# Side-chain swaps in an antibody Fv designed against a DUF192 domain-containing protein

The target, a DUF192 domain-containing protein from Desulfallaceae, was represented by this sequence: MKIYIGKRLIADQVFMADNLFTRLKGLLGKTCMEQGQAMVIKPCNSIHTCFMRFNIDVLFIGKNNEVVKVVRNMAPFRFAAAIKAKYVIELPANFGIKPGELVEVLRSD

The binder, an antibody Fv, began as: VH: DVHLQESGPGLVKPSQSLSLTCYVTGYSVAGFLFSTWIRQFPGNKLEWMGYILIDGSTFYNPSLKNRISITRDTSKNQFFLKLNSVTAEDTASYYCAAQFSEDDEIFQYWGQGTTLTVSS VL: QIVLTQSPAIMSASPGEKVTLTCSASSTIVSSQLYWYQQKPGSSPKLWIYSASNLASGVPARFSGSGSGTSYSLTISSLEAEDGASYFCHQPDPYDSTFGGGTKLEIK

Backbone model:
């Protein structure tokens, strides 16, 4: 599974989660998220970072696959939400995606 | 404006239980990232006692875990501390505190504190 | 359990001086999530600095925080009389939140 913005590949190791336990399982024992990795949490319009051990970028994605909000370099022990979001993409810290960009989540094959 | 206020007995006998209530106005207790109890001993040392996370999970200071219970009632907009089997060493000022965050910003609110004396 | 050590317990300085308060941790603090609190007599503590270096709302620009790993500091670039208070460091790990013993800053 891969994630694109336009023709730009932003992740090719995509983890899917629909709850906190699945998200934690994918991040257990890590000291960072590696380049090329992403976590997709769907459905989701809010997250907290209380169990995180490193910073991440958080994208809130609306119903038309638009980025409605970005929280850059989000530290542990924080909370963020976007009312219009349908799902969330978590990326390595300081990735640099901007609000308004269109996202595609595609199967690899 | 968010406001927190502690309420409790002020004086408790050894071996009894302490029960405190944190009354909250101006924000929903269900929206706090941390709903927390802290105490301050004579001599000004601060001790984190425990908290409730926004999802309802509770976490306690290991030194207290066999005696402490923290609960909340979102319909009353309150959260509570119970500390069992108190001794003179539990004499302190007790604070409730809450934290929420919006993105990178943190907001904290503390009650004024209430003094508990444990005395025969 | 992470032990936070603040020394000295009492410090005196005059208005206009640069003051640095220190906090050492017994082990590495997660993502430099080291908080500072100011407390004046008769009042509850107030969040002053979060995540080592971010000023809480309403904190004067003369305050700054720095550090990583096990070593953190709070600096007042030019001390003012109103800065006399006790300062506590805190690490908010959900499994083992701890406070330092505090430093009382007295204005000469």
């Amino acid at each position: 599974m891969k994630i694109y913005i336009g023709k730009r590949l932003i992740a090719d190791q995509v983890f899917m989660a629909d709850n906190l336990f699945t998200r934690l399982k994918g991040l257990l024992g890590k000291t960072c998220m590696e380049q090329g990795q992403a976590m997709v949490i769907k459905p989701c319009n809010s997250i907290h970072t209380c169990f995180m051990r490193f910073n991440i970028d958080v994208l809130f994605i609306g119903k038309n696959n638009e980025v409605v909000k970005v929280v850059r370099n989000m530290a542990p022990f924080r909370f963020a939400a976007a009312i219009k979001a349908k799902y969330v993409i978590e990326l390595p810290a300081n990735f640099g995606i901007k609000p308004g960009e269109l996202v595609e989540v595609l199967r690899s094959d | 404006d968010v406001h927190l206020q502690e309420s409790g007995p002020g004086l408790v006998k050894p071996s009894q239980s302490l029960s405190l209530t944190c009354y909250v106005t101006g924000y929903s207790v269900a929206g706090f990232l941390f709903s927390t109890w802290i105490r301050q001993f004579p001599g000004n040392k601060l001790e984190w006692m425990g908290y409730i996370l926004i999802d309802g999970s509770t976490f306690y200071n290991p030194s207290l875990k066999n005696r402490i219970s923290i609960t909340r009632d979102t319909s009353k907009n309150q959260f509570f501390l119970k500390l069992n089997s108190v001794t003179a060493e539990d004499t302190a000022s007790y604070y409730c505190a809450a934290q929420f965050s919006e993105d990178d910003e943190i907001f904290q609110y503390w009650g004024q504190g209430t003094t508990l004396t444990v005395s025969s | 359990q992470i032990v936070l050590t603040q020394s000295p317990a009492i410090m005196s300085a005059s208005p206009g001086e640069k003051v640095t308060l220190t906090c050492s941790a017994s082990s590495t603090i997660v993502s430099s999530q080291l908080y500072w609190y100011q407390q004046k007599p008769g009042s509850s503590p107030k969040l002053w600095i979060y995540s080592a270096s971010n000023l809480a709302s309403g904190v004067p620009a003369r305050f700054s925080g720095s550090g990583s790993g096990t070593s953190y500091s709070l600096t007042i670039s030019s001390l003012e009389a109103e800065d006399g208070a006790s300062y506590f460091c805190h690490q908010p790990d959900p499994y083992d939140s701890t406070f330092g013993g505090g430093t009382k800053l007295e204005i000469k």

Binder residues are marked HC (heavy chain) or LC (light chain), and numbering is sequential along each chain rather than by an antibody scheme. All structures and outcomes were computed predictions, and none was measured experimentally.

The site combined exposed aromatic rings with two arginines. In the starting model, target Phe51 lay against HC Leu53, HC Phe59 and LC Tyr95, target Phe77 against HC Phe34 and LC Pro92, and target Phe79 against HC Leu33 and HC Ile54. Target Arg53 formed a salt bridge with LC Asp93, while target Arg78 was hydrogen-bonded to LC Gln33, Tyr35 and Ser51. Each design was made from, and compared with, the best one so far, called the parent sequence.

## 1. HC 101, LC 33 and LC 35

The first design combined HC Ser101→Phe, LC Gln33→Glu and LC Tyr35→Asn, and ranked lower than the starting sequence. The serine had hydrogen-bonded to the backbone of target Phe79, and both LC residues to target Arg78. Phenylalanine lacks a hydroxyl and asparagine lacks tyrosine's reach, but the new complex was too uncertain to show whether either mattered.

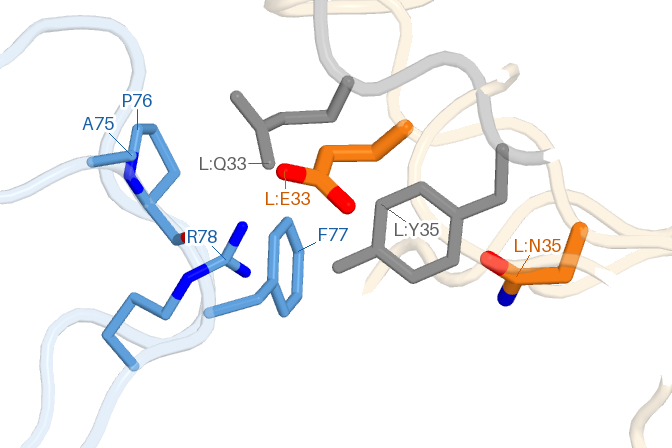
LC Gln33→Glu and Tyr35→Asn near target Phe77 and Arg78, with old side chains gray, new ones orange and target residues blue. Each close-up shows one of several predicted models, with close polar atoms joined by dashes; the discussion ignores those that don't recur across predictions.

## 2. HC 101 and 104

HC Ser101→Thr with HC Asp104→Gly ranked higher, and both swaps were carried forward. Threonine still lay against target Arg78 but lost serine's hydrogen bond to the target Phe79 backbone. Glycine, like the aspartate before it, only grazed the target.

The pose shifted, bringing HC Leu33 onto target Phe77, HC Tyr51 onto target Phe51 and HC Ile54 onto target His48. Among the losses was a salt bridge from HC Asp103 to target Lys69. A more flexible loop may have improved packing on the rings, although neither swap was tested alone.

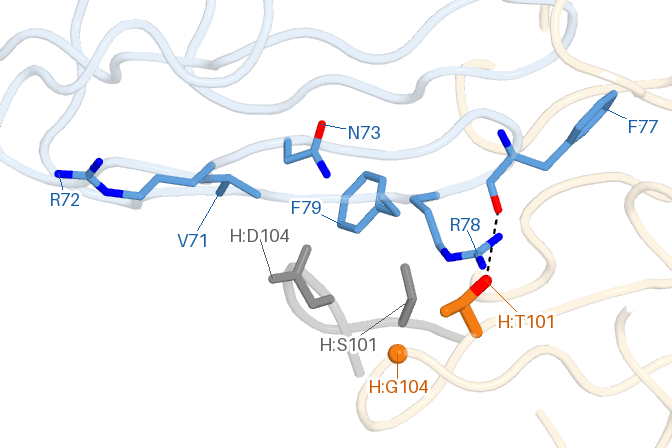
HC Ser101→Thr and Asp104→Gly with target Val71, Phe77, Arg78 and Phe79.

## 3. HC 34

With HC Phe34→Tyr, the design ranked far lower than the new parent sequence. The phenylalanine had packed against target Phe77, and no reliable pose emerged for tyrosine. Since the two differ only by a hydroxyl, this contact probably offered that group neither room nor a partner.

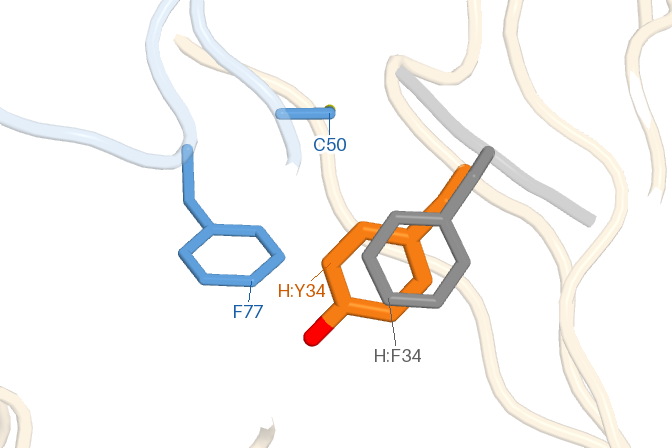
HC Phe34→Tyr beside target Cys50 and Phe77.

## 4. HC 55

The swap HC Asp55→Asn also ranked far lower. Aspartate had rested against target His48 and hydrogen-bonded to it. Asparagine keeps the shape but removes the charge, which suggested that the carboxylate mattered, though the variant could not be placed with confidence.

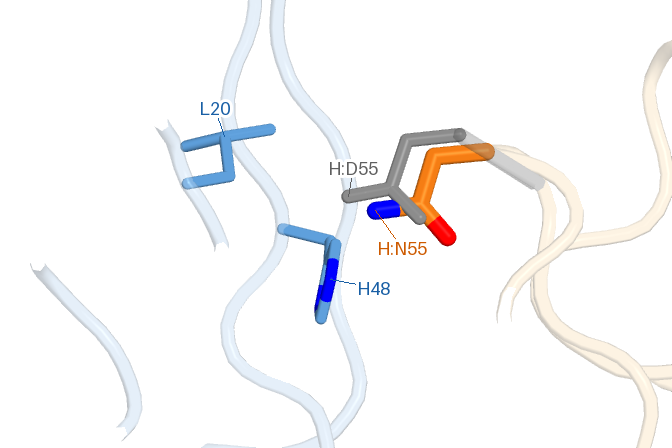
HC Asp55→Asn beside target Leu20 and His48.

## 5. LC 50

In the framework, LC Tyr50→Gln lowered the ranking. The tyrosine had only brushed target Arg78 and the new pose was uncertain, so the contacts did not explain the result.

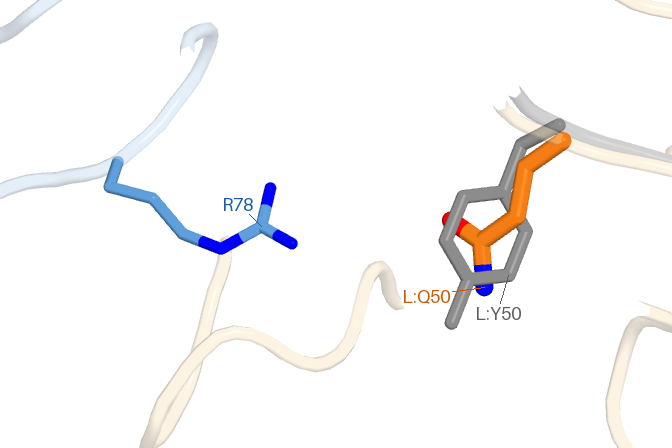
LC Tyr50→Gln overlaid on the earlier pose, near target Arg78.

## 6. HC 55 and LC 31

Pairing HC Asp55→Ser with LC Ser31→Thr gave a lower-ranking design. The aspartate had hydrogen-bonded to target His48, and the serine to the backbone of target Arg53. Loss of the carboxylate was again a plausible cause, but without a dependable structure, crowding by the branched threonine could not be excluded.

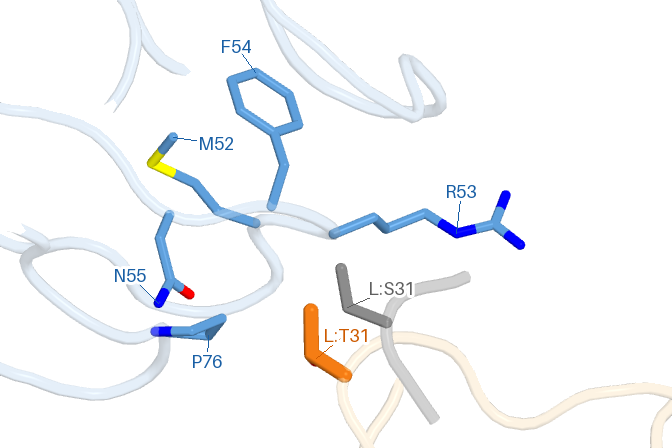
LC Ser31→Thr with target Met52, Arg53 and Pro76.

## 7. HC 33 and 54

HC Leu33→Val and HC Ile54→Tyr together ranked far lower. The leucine had spanned target His48, Cys50, Phe77 and Arg78, while the isoleucine met target His48 and Phe79. Shortening one and enlarging the other may have spoiled a close fit, and no convincing pose was found.

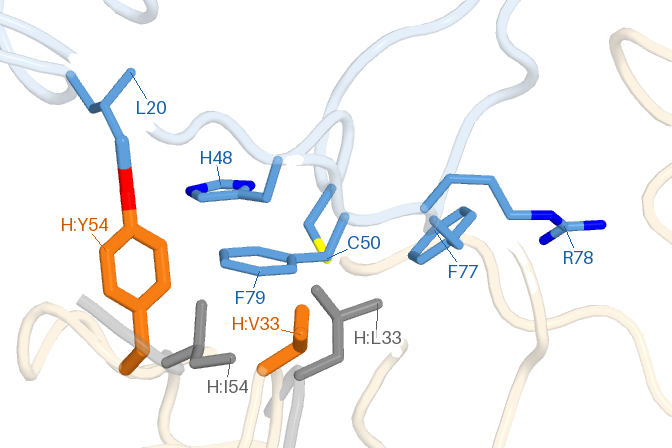
HC Leu33→Val and Ile54→Tyr among target His48, Cys50, Phe77 and Phe79.

## 8. LC 50 and 92

A design carrying LC Tyr50→Ile and LC Pro92→Val ranked about level with the parent sequence, which was retained. Valine met target Phe51 and Phe77 as proline had, and isoleucine made no lasting contact. LC Pro94 gained target Leu28, while LC Ser31 lost its bond to the target Arg53 backbone. Neither replaced ring appeared essential when a nonpolar side chain took its place.

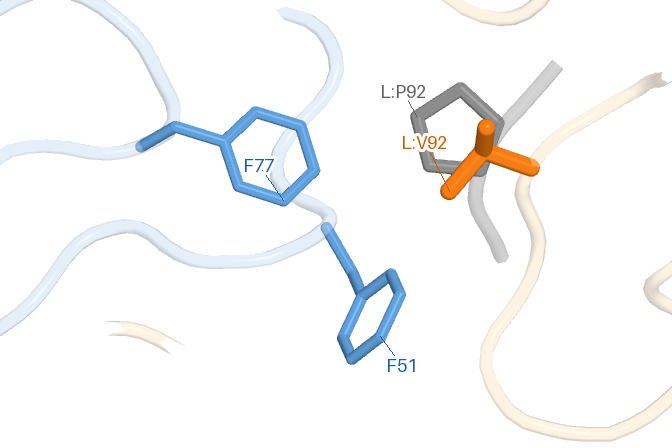
LC Pro92→Val beside target Phe51 and Phe77.

## 9. HC 54, LC 30 and LC 91

The combination of HC Ile54→Phe, LC Val30→Gln and LC Gln91→Glu ranked far lower. The isoleucine had touched target His48 and Phe79, the valine had touched target Thr31 and Arg53, and the glutamine had hydrogen-bonded to that arginine. Glutamate could in principle pair with arginine, but the complex was too poorly defined to apportion the loss.

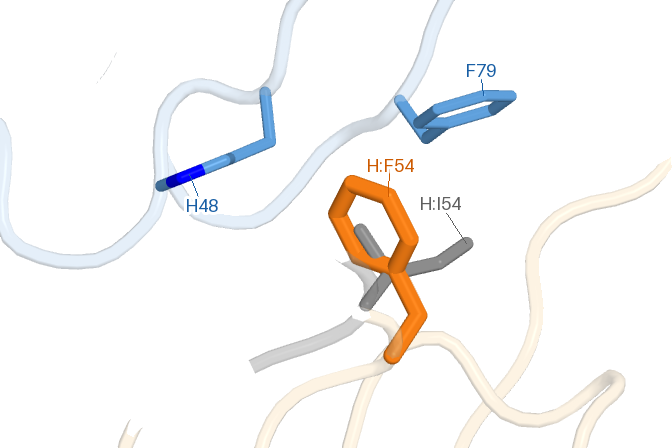
HC Ile54→Phe beside target His48 and Phe79.

## 10. LC 30

The single swap LC Val30→Ser ranked higher and entered the parent sequence. Serine gave up valine's contact with target Thr31, stayed against target Arg53 and added a hydrogen bond to its backbone. Meanwhile LC Ser31 and Gln91 lost their bonds to that arginine, and LC Pro94 reached target Leu28. The benefit may have come from a small polar residue letting the loops resettle, more than from any one bond.

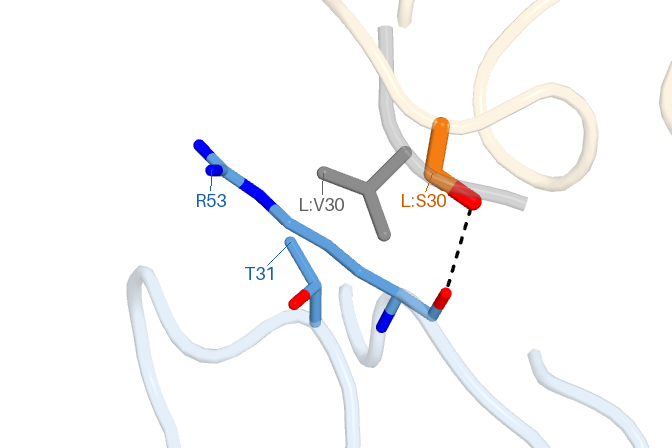
LC Val30→Ser beside target Thr31 and Arg53.

## 11. HC 54

Tested alone, HC Ile54→Phe ranked lower. The ring kept isoleucine's contact with target Phe79 but not with target His48, and neighbouring HC Asp55 lost its hydrogen bond to that histidine. An aromatic residue here seemed too bulky to preserve the arrangement around the histidine, in keeping with designs 7 and 9.

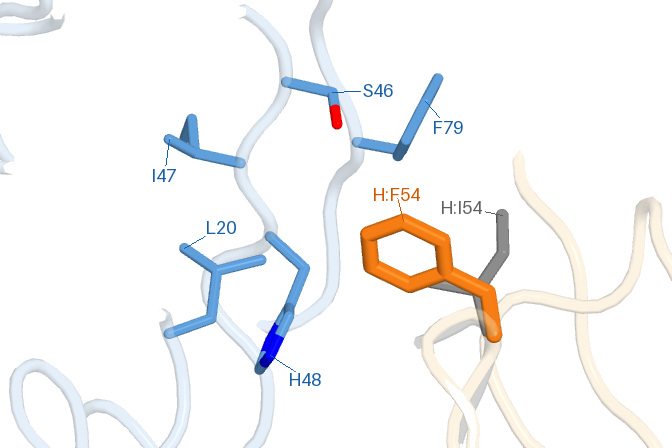
HC Ile54→Phe with target Leu20, His48 and Phe79.

## 12. HC 33, 51 and 55

Combining HC Leu33→Tyr, Tyr51→Leu and Asp55→Asn sent the ranking far lower. The swaps altered the leucine spanning target His48, Cys50, Phe77 and Arg78, the ring against target Phe51, and the acid bonded to target His48. No trustworthy pose resulted. The asparagine had caused a large drop on its own, so little could be inferred about the other two.

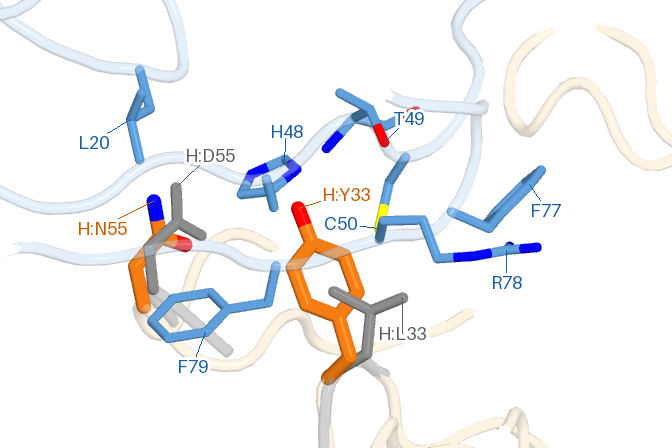
HC Leu33→Tyr and Asp55→Asn overlaid on the earlier pose, with target His48, Cys50, Phe77 and Arg78.

## 13. HC 51, 59 and 106

The design with HC Tyr51→Pro, Phe59→Ile and Ile106→Asp ranked far lower. Both aromatic residues had packed against target Phe51, with HC Phe59 also reaching target Phe21 and Leu24, and HC Ile106 had lain against target Arg78. The new geometry was unresolved, but lost nonpolar surface and backbone strain from proline were both possible causes.

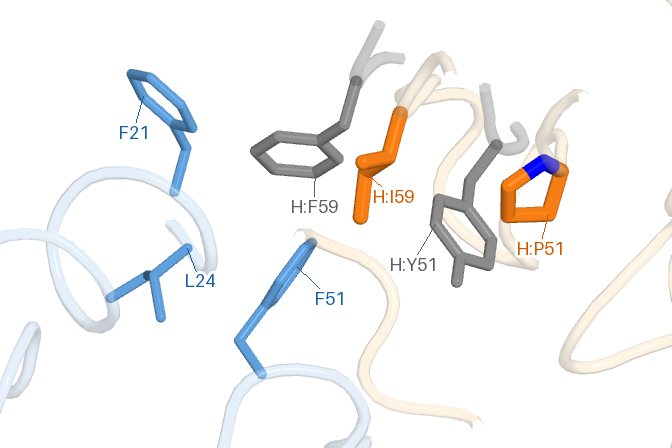
HC Phe59→Ile and Tyr51→Pro with target Phe21, Leu24 and Phe51.

## 14. HC 51

By itself, HC Tyr51→Leu ranked below the parent sequence. Leucine still touched target Phe51, and HC Phe34 joined it there, but HC Phe59 lost that ring. HC Leu33 also left target His48, and the bond from HC Asp55 to that histidine disappeared. The tyrosine may therefore have helped to position its neighbours.

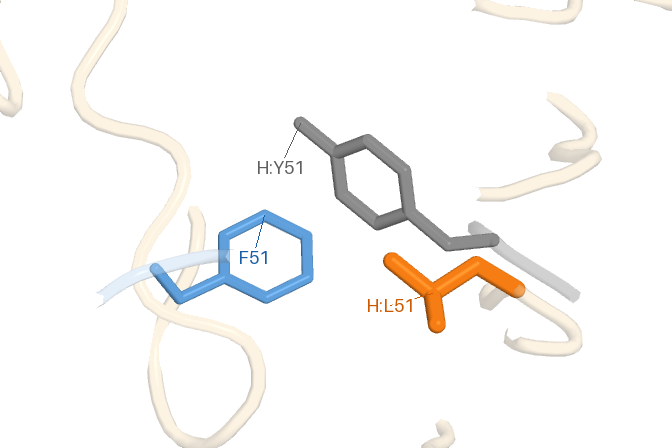
HC Tyr51→Leu beside target Phe51.

## 15. HC 51, HC 53 and LC 93

When HC Tyr51→Leu was joined by HC Leu53→Asn and LC Asp93→Tyr, the design ranked far lower. HC Leu53 had covered target Cys50 and Phe51, and LC Asp93 had supplied the salt bridge to target Arg53. Although no pose could be trusted, the drop exceeded that of design 14, suggesting a further cost from making the nonpolar contact polar, removing the charge, or both.

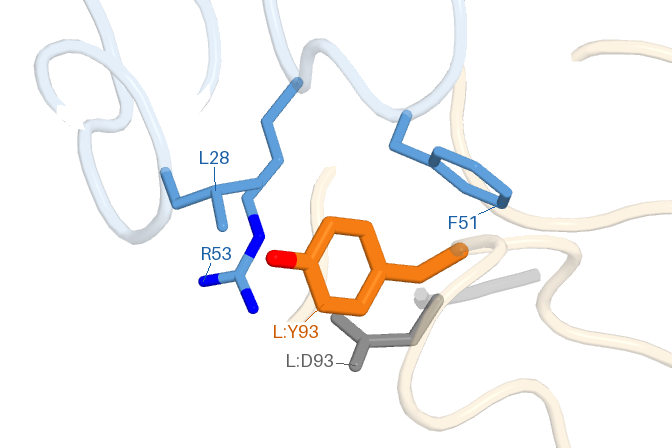
LC Asp93→Tyr overlaid on the earlier pose, with target Leu28, Phe51 and Arg53.

## 16. HC 99, HC 106 and LC 33

HC Gln99→Val, HC Ile106→Tyr and LC Gln33→Trp produced a lower rank. Where LC Gln33 had touched target Arg53, tryptophan spread over target Phe51, Met52, Arg53 and Phe77 and hydrogen-bonded to the methionine's backbone. However, valine lost the faint contact of HC Gln99 with target Phe77, and tyrosine only skimmed target Arg78, where isoleucine had packed. LC Ser30 also lost its hydrogen bond. The broader contact at one position did not make for a better design overall.

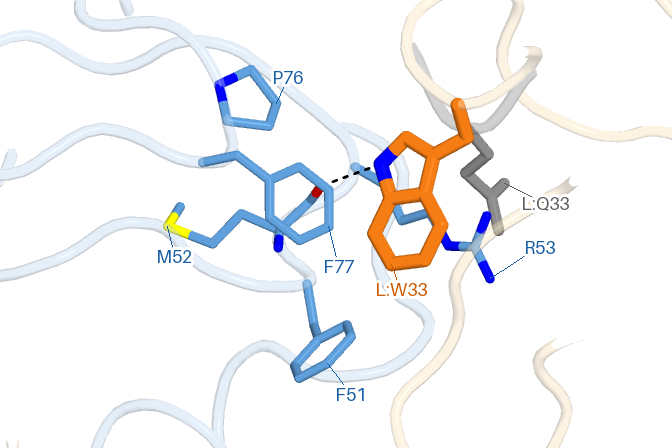
LC Gln33→Trp among target Phe51, Met52, Arg53 and Phe77.

## 17. HC 99, LC 32 and LC 92

HC Gln99→Leu, LC Ser32→Ala and LC Pro92→Leu produced a higher rank, and all three were kept. HC Leu99 packed against target Phe77, which glutamine had scarcely reached. LC Leu92 met both target Phe51 and Phe77, whereas proline in the parent sequence met only the latter. Alanine stayed against target Pro76 without serine's bond to the target Arg53 backbone, and LC Gln33 gained a hydrogen bond to that arginine.

Fuller burial of the two rings plausibly outweighed losses elsewhere, such as the contact of HC Phe59 with target Phe51, but no swap could be credited individually.

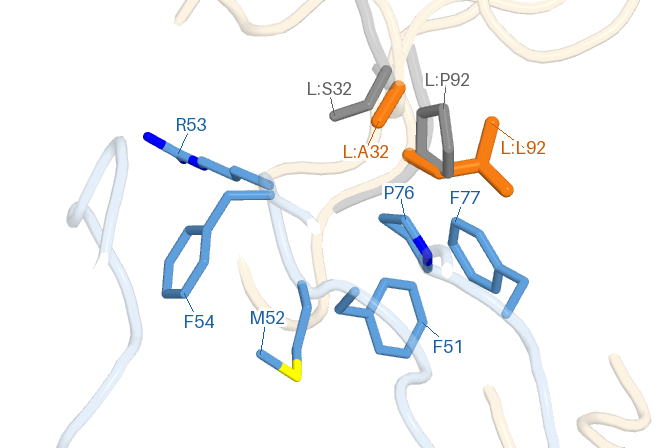
LC Ser32→Ala and Pro92→Leu with target Phe51, Arg53, Pro76 and Phe77.

## 18. LC 30

LC Ser30→Thr left the ranking essentially unchanged and was not adopted. Threonine lay against target Arg53 but lacked serine's hydrogen bond to its backbone, implying that this bond was dispensable here.

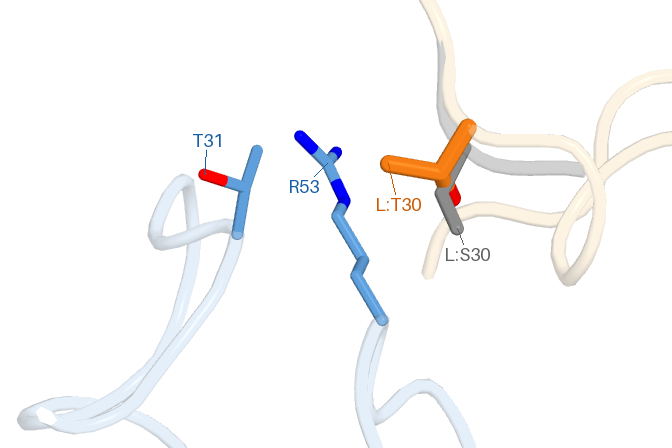
LC Ser30→Thr beside target Thr31 and Arg53.

## The final design and the target's preferences

Design 17 was the best overall, with the sequence: VH: DVHLQESGPGLVKPSQSLSLTCYVTGYSVAGFLFSTWIRQFPGNKLEWMGYILIDGSTFYNPSLKNRISITRDTSKNQFFLKLNSVTAEDTASYYCAALFTEDGEIFQYWGQGTTLTVSS VL: QIVLTQSPAIMSASPGEKVTLTCSASSTISSAQLYWYQQKPGSSPKLWIYSASNLASGVPARFSGSGSGTSYSLTISSLEAEDGASYFCHQLDPYDSTFGGGTKLEIK

It carried HC Gln99→Leu, Ser101→Thr and Asp104→Gly, together with LC Val30→Ser, Ser32→Ala and Pro92→Leu. It ranked far higher than the start, and its interface was predicted with moderate confidence.

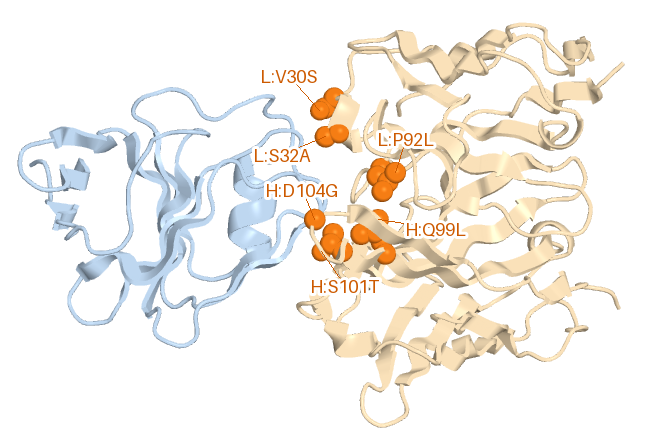
The final complex, with the target pale blue, the binder pale orange and side chains that differ from the start as orange spheres.

The predictions favored closely fitted nonpolar side chains around the target's rings. Target Phe77 was covered by HC Leu33, HC Phe34, HC Leu99 and LC Leu92, and target Phe51 by HC Tyr51, HC Leu53, LC Leu92 and LC Pro94. HC Ile54 bridged target His48 and Phe79, while HC Phe59 lay against target Phe21 and Leu24.

Around this core, they favored aspartate at HC 55 for target His48 and a small hydroxyl-bearing residue at LC 30 beside target Arg53, whose salt bridge with LC Asp93 remained. Threonine at HC 101 and glycine at HC 104 were favored as a pair, the first finally packing against target Arg78 and the second hydrogen-bonding to it through its backbone.

The clearest things to avoid, each tested alone, were tyrosine at HC 34, asparagine at HC 55, phenylalanine at HC 54, leucine at HC 51 and glutamine at LC 50. Every design that introduced a new aromatic side chain ranked lower, although most also carried other swaps. On the whole, the predictions favored keeping the existing aromatic contacts and filling the space around them with leucine.